The target is small ribosomal subunit protein uS11: MARTAKRTLASGTLFIQATYNNTMVTLADKEGNTVAWSSSGALGFSGAKKGTPFAAAKVGELLGEKAAMMGVKEVDVVIRGVGSGRESALRGFAGKGIEVTRIADDTPVPHNGPRPPKPRRI

The starting nanobody, numbered sequentially along its chain: QLQLVESGGGLVQAGGSMRLSCAASGSISGYLNGWHRQAPGKQRELVAAILNGDPQYDDSVKGRFTISRDNTKNTVYLQMNSLKVEDTAVYYCARWKARNNDFDYWGQGTQVTVSS

Structure prediction before any mutation:
């Protein structure tokens, strides 16, 4: 990143995707552009530990720090997936003082339905 | 409709190097682009991703793999050094779409096999 654009985002959308073996958190602006991200694997967790609530909380905390550095005051949160880290990532993020204005669960309802996207693909 | 095509896979001895390429049919600038892998019997996992020149890596590949991007060729690269047998997998490139909260465009994959 060039040296200049620190306070470019006052509000945005936080996306949390929690699977059984990973938690990925991204921050997007109101146009849908991704401006920051991380994952439990990127934070040095390995194997089964990548899907734990502890790893997820650390990812959320990092995204909260990144958002605060960008000047973010509030976010909408969209959660997807059934992994155990869903709430932990959100709590880690919220602990950095950024207001969470709403929470939506965008998990597909595919119990026996259409195939989900394949990040950790089946 | 964006298309992603991986190339560069094959057989390599442990300790060796290999570079994978992912050619996109359209612009990749400004998107989060990732490489994933799926070993036999395992779930697909994110190996590396890059956003606006800022790469991040799964801990299992840090220091050995380098993701990079050439926006003029709409191509994402994965340079893999010091390969290990456990790196054996089909490698996929993908692009993140915020509205889906997931990677939405995927290549068909390229096999990387590391022999001891």
């Amino acid at each position: 990143m060039a040296r200049t654009a620190k306070r470019t985002l006052a509000s945005g959308t936080l996306f949390i995707q929690a699977t059984y073996n990973n938690t990925m958190v991204t921050l997007a602006d109101k146009e849908g552009n991704t401006v920051a991200w991380s994952s439990s694997g990127a934070l040095g967790f390995s194997g089964a530990k990548k899907g734990t609530p502890f790893a997820a909380a650390k990812v959320g905390e990092l995204l909260g720090e990144k958002a605060a550095m960008m000047g973010v005051k509030e976010v909408d949160v969209v959660i997807r997936g059934v992994g155990s880290g869903r709430e932990s990532a959100l709590r880690g993020f919220a602990g950095k003082g950024i207001e969470v204005t709403r929470i939506a669960d965008d998990t597909p309802v595919p119990h026996n339905g259409p195939r989900p996207p394949k990040p950790r693909r089946i | 409709q964006l298309q992603l095509v991986e190339s560069g896979g094959g057989l390599v001895q442990a300790g060796g190097s290999m570079r994978l390429s992912c050619a996109a049919s359209g612009s990749i600038s400004g998107y989060l682009n990732g490489w994933h892998r799926q070993a036999p019997g395992k779930q697909r996992e994110l190996v590396a991703a890059i956003l606006n020149g800022d790469p991040q890596y799964d801990d299992s590949v840090k220091g050995r793999f380098t993701i990079s991007r050439d926006n003029t060729k709409n191509t994402v690269y994965l340079q893999m050094n010091s390969l290990k047998v456990e790196d054996t997998a089909v490698y996929y490139c993908a692009r993140w779409k915020a509205r889906n909260n997931d990677f939405d465009y995927w290549g068909q994959g390229t096999q990387v096999t590391v022999s001891s």

All structures and binding outcomes here come from computation rather than measurement.

Consider N101F, in CDR3 of the binder. N101 rests against target F15 and R80 and makes a backbone hydrogen bond with target Q17. Relative to the starting design, predicted affinity is lowered. The variant has no reliably modelled pose to explain why, and the starting sequence remains the working design.

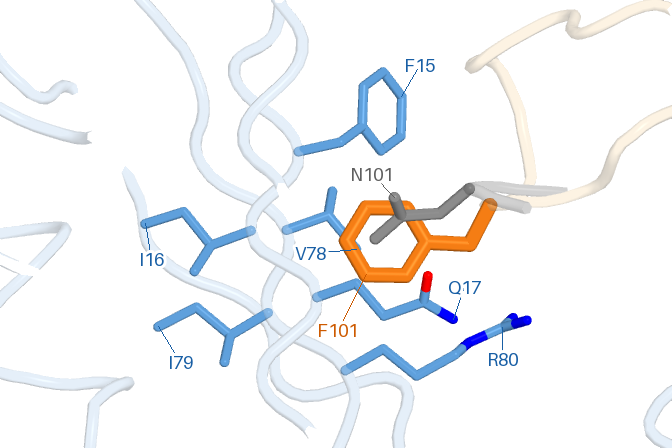
N101F beside target F15, Q17 and R80, with the old side chain gray, the new one orange and target residues blue. Dashes in these pictures mark polar contacts in a single prediction; some don't hold up in repeat predictions, and the text doesn't count them.

The next step is K97R, at a CDR3 lysine with no lasting target contact. The change helps predicted binding. The arginine finds no steady partner either, although binder Q43 gains a hydrogen bond to target N21, so the benefit may be indirect. K97R is carried forward.

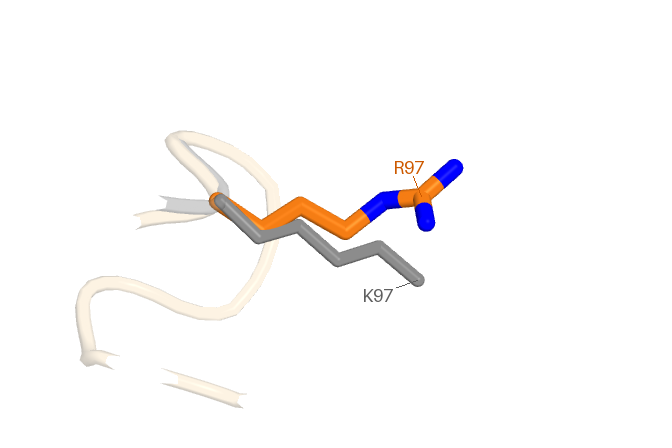
K97R, with no target residue near enough to be drawn.

L51W replaces a CDR2 leucine that lies along target T34, V35, A36 and W37. In the prediction, this variant looks like a much worse binder than the working design. It cannot be placed with confidence; perhaps the indole is too bulky for the space leucine fills.

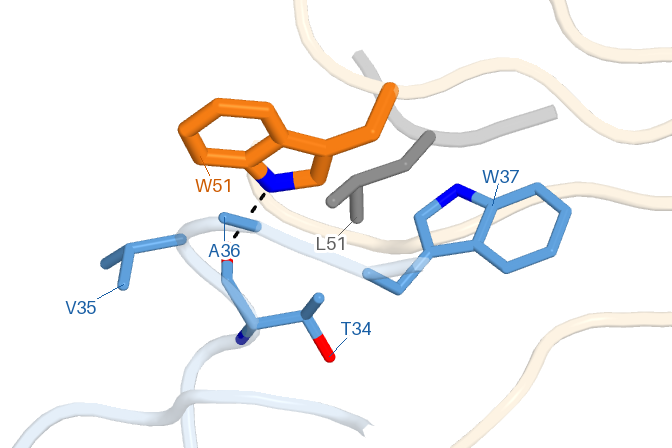
L51W beside target T34, V35, A36 and W37.

In CDR3, D102 forms a hydrogen bond with target Q17 and a salt bridge with target R80. Introduce D102P and you get a steep decline in predicted binding. No dependable pose emerges. Proline removes the carboxylate and restricts the backbone, and either could be responsible.

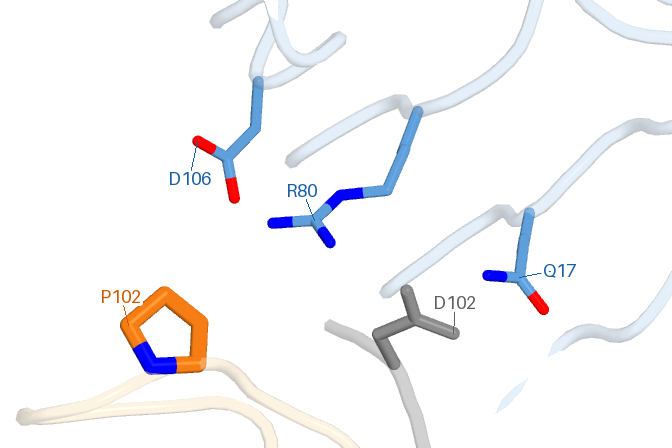
D102P laid onto the earlier design's pose, near target Q17, R80 and D106.

Consider A98R together with F103M, both in CDR3, where A98 touches target F15 and F103 touches target M24. Predicted affinity is lowered. The pose is uncertain, and the effects of the two changes cannot be separated.

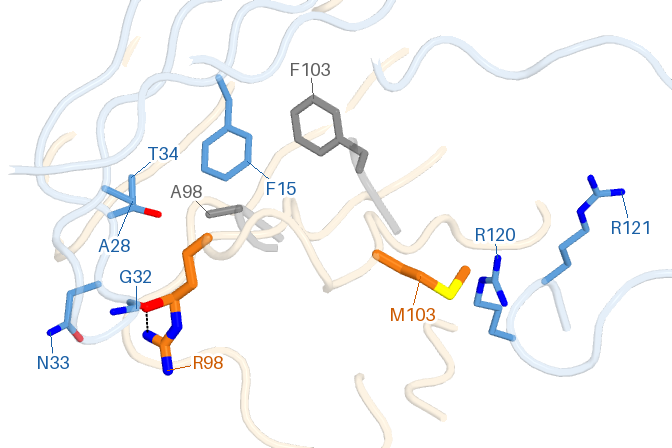
A98R and F103M, with target residues including F15, A28, G32 and N33.

A98I changes only the alanine that sits against target F15. It badly hurts predicted binding. There is no trustworthy pose to inspect, but a branched side chain may not fit where a methyl group does.

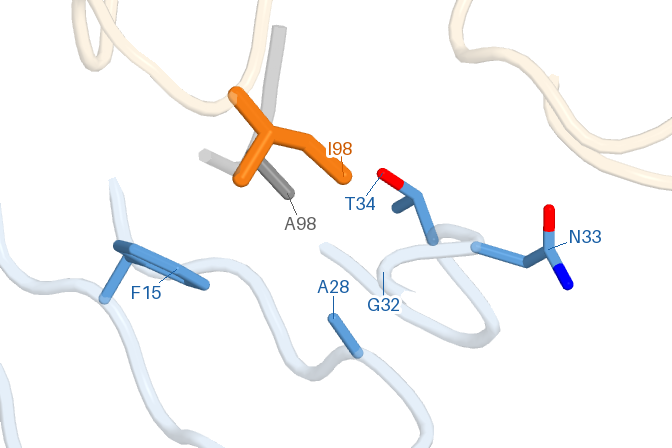
A98I beside target F15, A28, G32, N33 and T34.

The next step pairs G30N in CDR1 with W96Y in CDR3. G30 only grazes target T34, while W96 covers target Q17, M24 and T26. As modelled, the variant looks like a better binder than the working design. N30 has no stable contact, whereas Y96 keeps the packing against M24 and T26 and adds a hydrogen bond to T26. A ring bearing a hydroxyl plausibly suits this partly polar patch, though neither change is tested alone. Both join K97R in the working design.

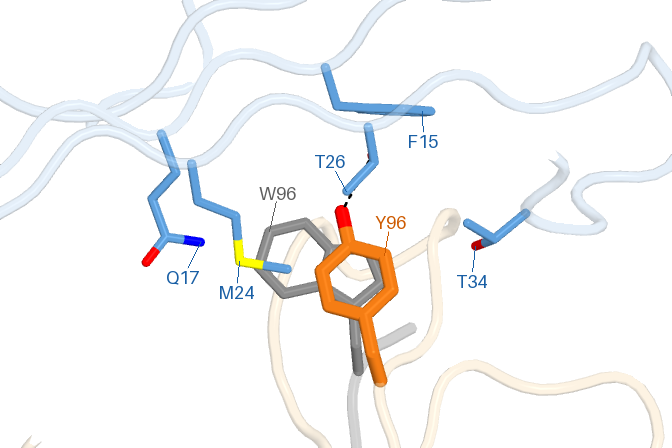
W96Y beside target F15, Q17, M24 and T26.

In CDR2, Q56 lies against target W37, S38 and A42, hydrogen bonding to S38 and the backbone of W37. Introduce Q56T and the result is a large decline in computed binding. Threonine still touches W37 and A42 but makes neither hydrogen bond, probably because it lacks glutamine's reach.

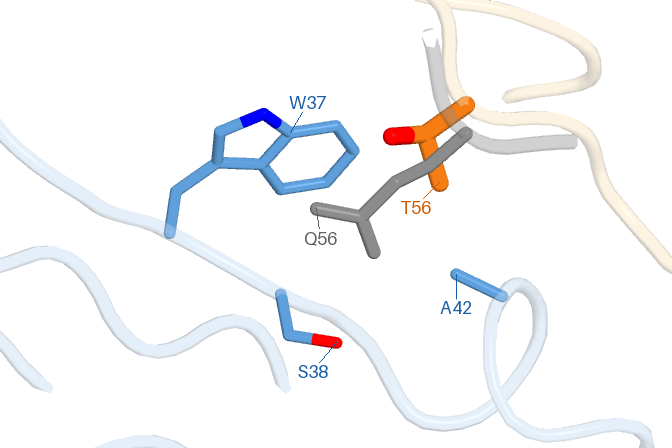
Q56T beside target W37, S38 and A42.

Consider L51H with F103G, replacing the leucine along target T34 to W37 and the phenylalanine on target M24. Expected affinity is lowered. H51 touches target T34, V35 and W37 and hydrogen bonds to the T34 backbone, but gives up A36, while G103 has no steady contact.

The pose also shifts. Binder N30 reaches target N33 and T34, and binder R97 reaches target F15, but binder L46, Q56 and D59 lose contacts with target W37, S38 and G41, respectively. The losses apparently outweigh the gains, with neither change alone to blame.

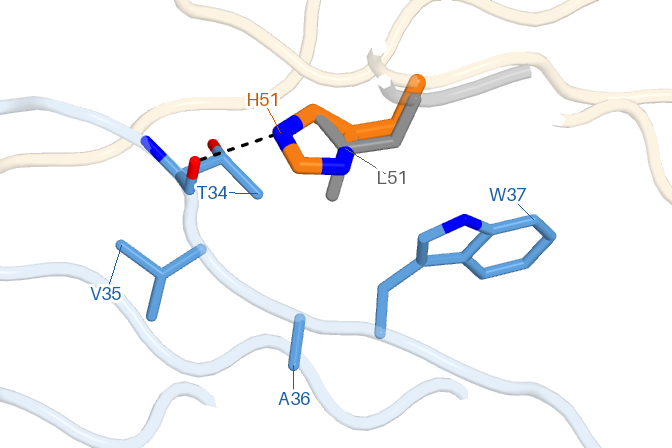
L51H beside target T34, V35, A36 and W37.

D54P and Y96R are evaluated together. D54, in CDR2, has no persistent target contact, while Y96 sits on target M24 and T26 and hydrogen bonds to the latter. The pair severely hurts predicted binding, and no reliable pose results. A charge in place of the ring, a constrained CDR2 backbone, or both could account for this.

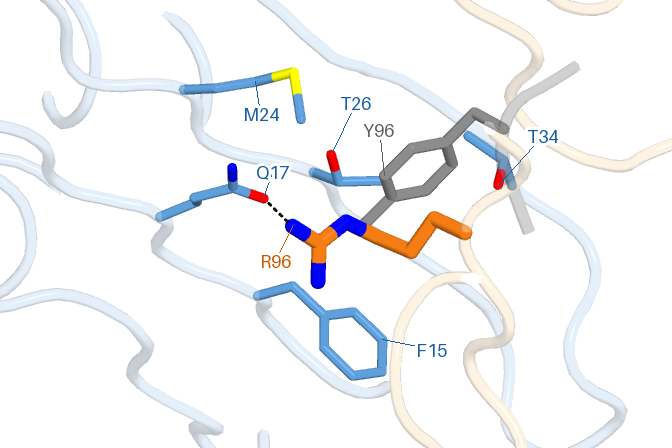
Y96R beside target F15, Q17, M24 and T26.

L51N puts a polar amide in place of the leucine along target T34 to W37. The variant looks, by prediction, like a far worse binder than the working design. Its placement is uncertain, but since asparagine is not much smaller than leucine, this strand seems to call for nonpolar surface as well as suitable size.

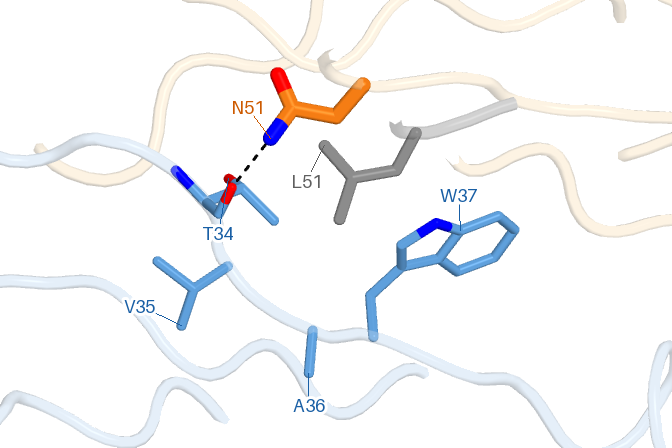
L51N beside target T34, V35, A36 and W37.

Introduce Y96S, removing the ring that rests on target M24 and T26, and you get a sharp decline in predicted binding. No convincing pose is found. Serine keeps a hydroxyl, but is probably too short to supply tyrosine's packing or its hydrogen bond.

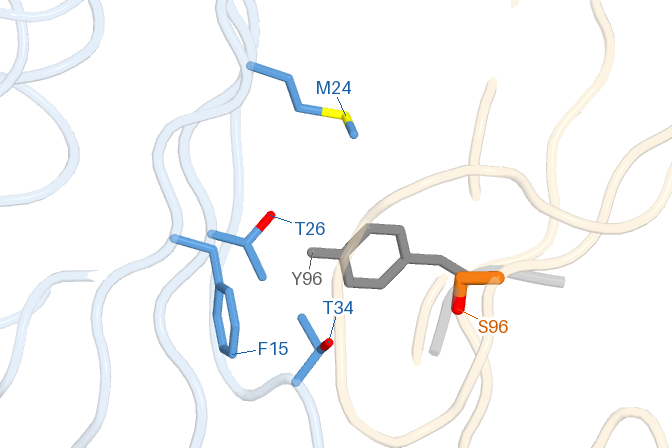
Y96S beside target F15, M24, T26 and T34.

Now consider Y96D, at the same tyrosine over target M24 and T26. Predicted affinity is greatly lowered. Again the pose is unresolved; aspartate likely sacrifices the packing while bringing a charge that is costly to bury beside methionine.

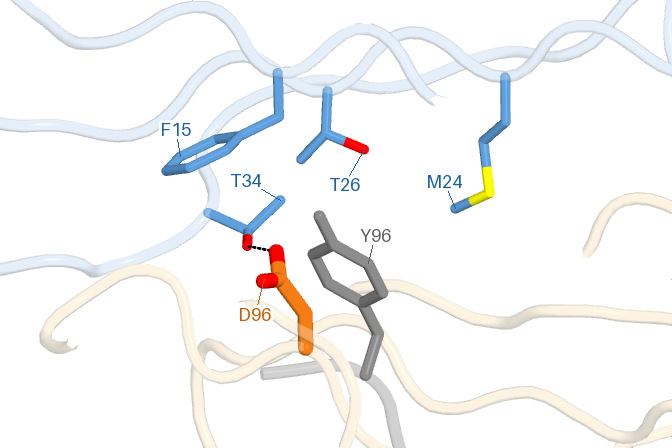
Y96D beside target F15, M24, T26 and T34.

A49Y enlarges a CDR2 alanine that touches target W37. The change hurts modelled binding. Y49 still contacts W37, but binder Y96 loses its hydrogen bond to target T26, suggesting that the extra bulk disturbs the fit nearby.

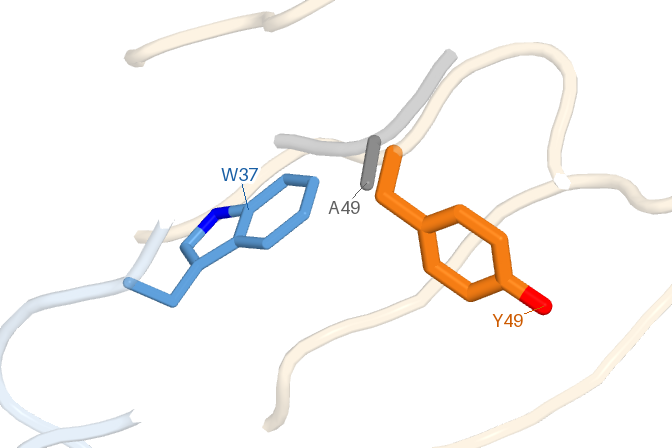
A49Y beside target W37.

N101F returns, now in the design carrying G30N, W96Y and K97R, where N101 touches target F15 and makes a backbone hydrogen bond with target Q17. The variant is predicted to be a much worse binder than the working design. F101 keeps that bond and spreads over target F15, I16, Q17, V78, I79 and R80. Elsewhere, however, binder Q56 lets go of target S38, and binder D59 loses its backbone bond to target G41. These contacts do not fully explain the result, but they show that more local packing need not mean better predicted binding.

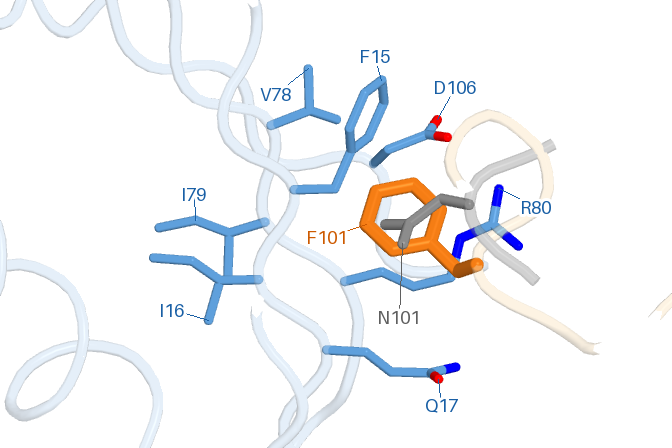
N101F among target F15, I16, Q17, V78, I79 and R80.

In CDR3, N100 makes a backbone hydrogen bond with target R80. Introduce N100P and you get a large improvement in predicted binding. The proline settles against target T13 and V78, and the pose shifts. Binder N30 now packs against and hydrogen bonds to target N33, and pairs backbone to backbone with target T34. Binder Q56 and D59 lose their links to target S38 and G41, so those links are dispensable in this pose. Proline may stiffen the loop in a useful shape while offering a small nonpolar surface. N100P is carried forward.

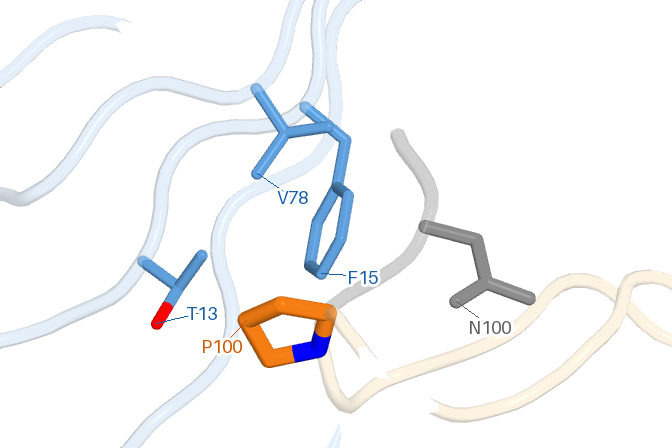
N100P near target T13, F15 and V78, with the old binder laid onto the new pose.

Consider L32V with Y96F. L32, in CDR1, touches target M24 and W37, and Y96 now contacts only M24. Relative to the working design, predicted affinity is greatly lowered. V32 and F96 keep the same partners, so the contacts do not explain the drop, and neither change can be singled out.

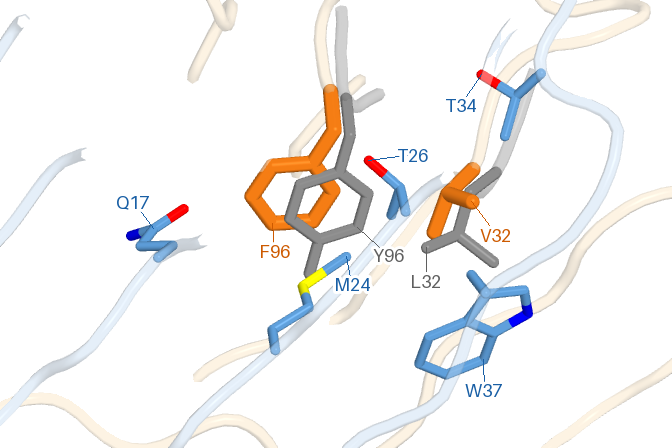
L32V and Y96F beside target Q17, M24, T26, T34 and W37.

The best design overall carries G30N, W96Y, K97R and N100P, has a confidently modelled interface, and is predicted to bind far better than the start: QLQLVESGGGLVQAGGSMRLSCAASGSISNYLNGWHRQAPGKQRELVAAILNGDPQYDDSVKGRFTISRDNTKNTVYLQMNSLKVEDTAVYYCARYRARPNDFDYWGQGTQVTVSS

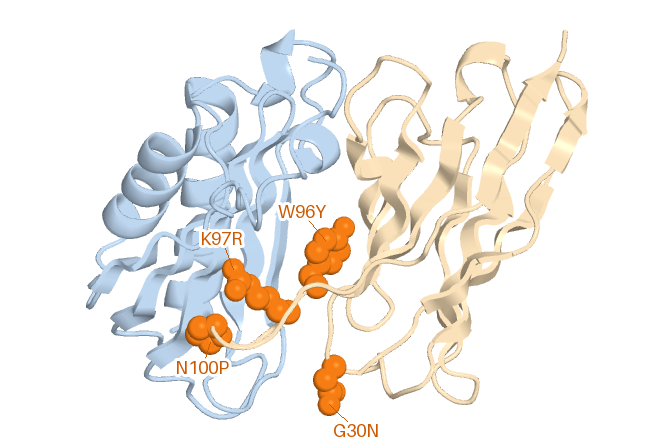
The whole final complex, with the target pale blue, the binder pale orange and side chains that differ from the start as orange spheres.

The predictions favor a binder that surrounds target W37 with modestly sized nonpolar side chains, here L32, L46, A49 and L51, with Q56 alongside. Leucine is preferred at binder position 51, alanine over tyrosine at 49, and glutamine over threonine at 56, although the glutamine's hydrogen bonds are absent from the final pose. Against target M24, the favored designs have tyrosine at binder position 96. Proline at 100 suits target T13 and V78, and a small residue at 98 fits beside target G32 and N33.

Polar contacts complete the modelled interface. Binder N30 hydrogen bonds to target N33 and T34, and binder R99 to the backbone of target E31. Binder E45 and D58 pair with target K50, and binder D104 with target R80. Binder R97 lies on target F15 and pairs with target D106, despite the like charge of R80 nearby.

The predictions disfavor added bulk at binder positions 49, 51, 98 and 101, small polar residues at 51 or 96, and even the conservative pairing of L32V with Y96F. Their preference for proline in CDR3 depends on the site: it is favored at 100 and best avoided at 102.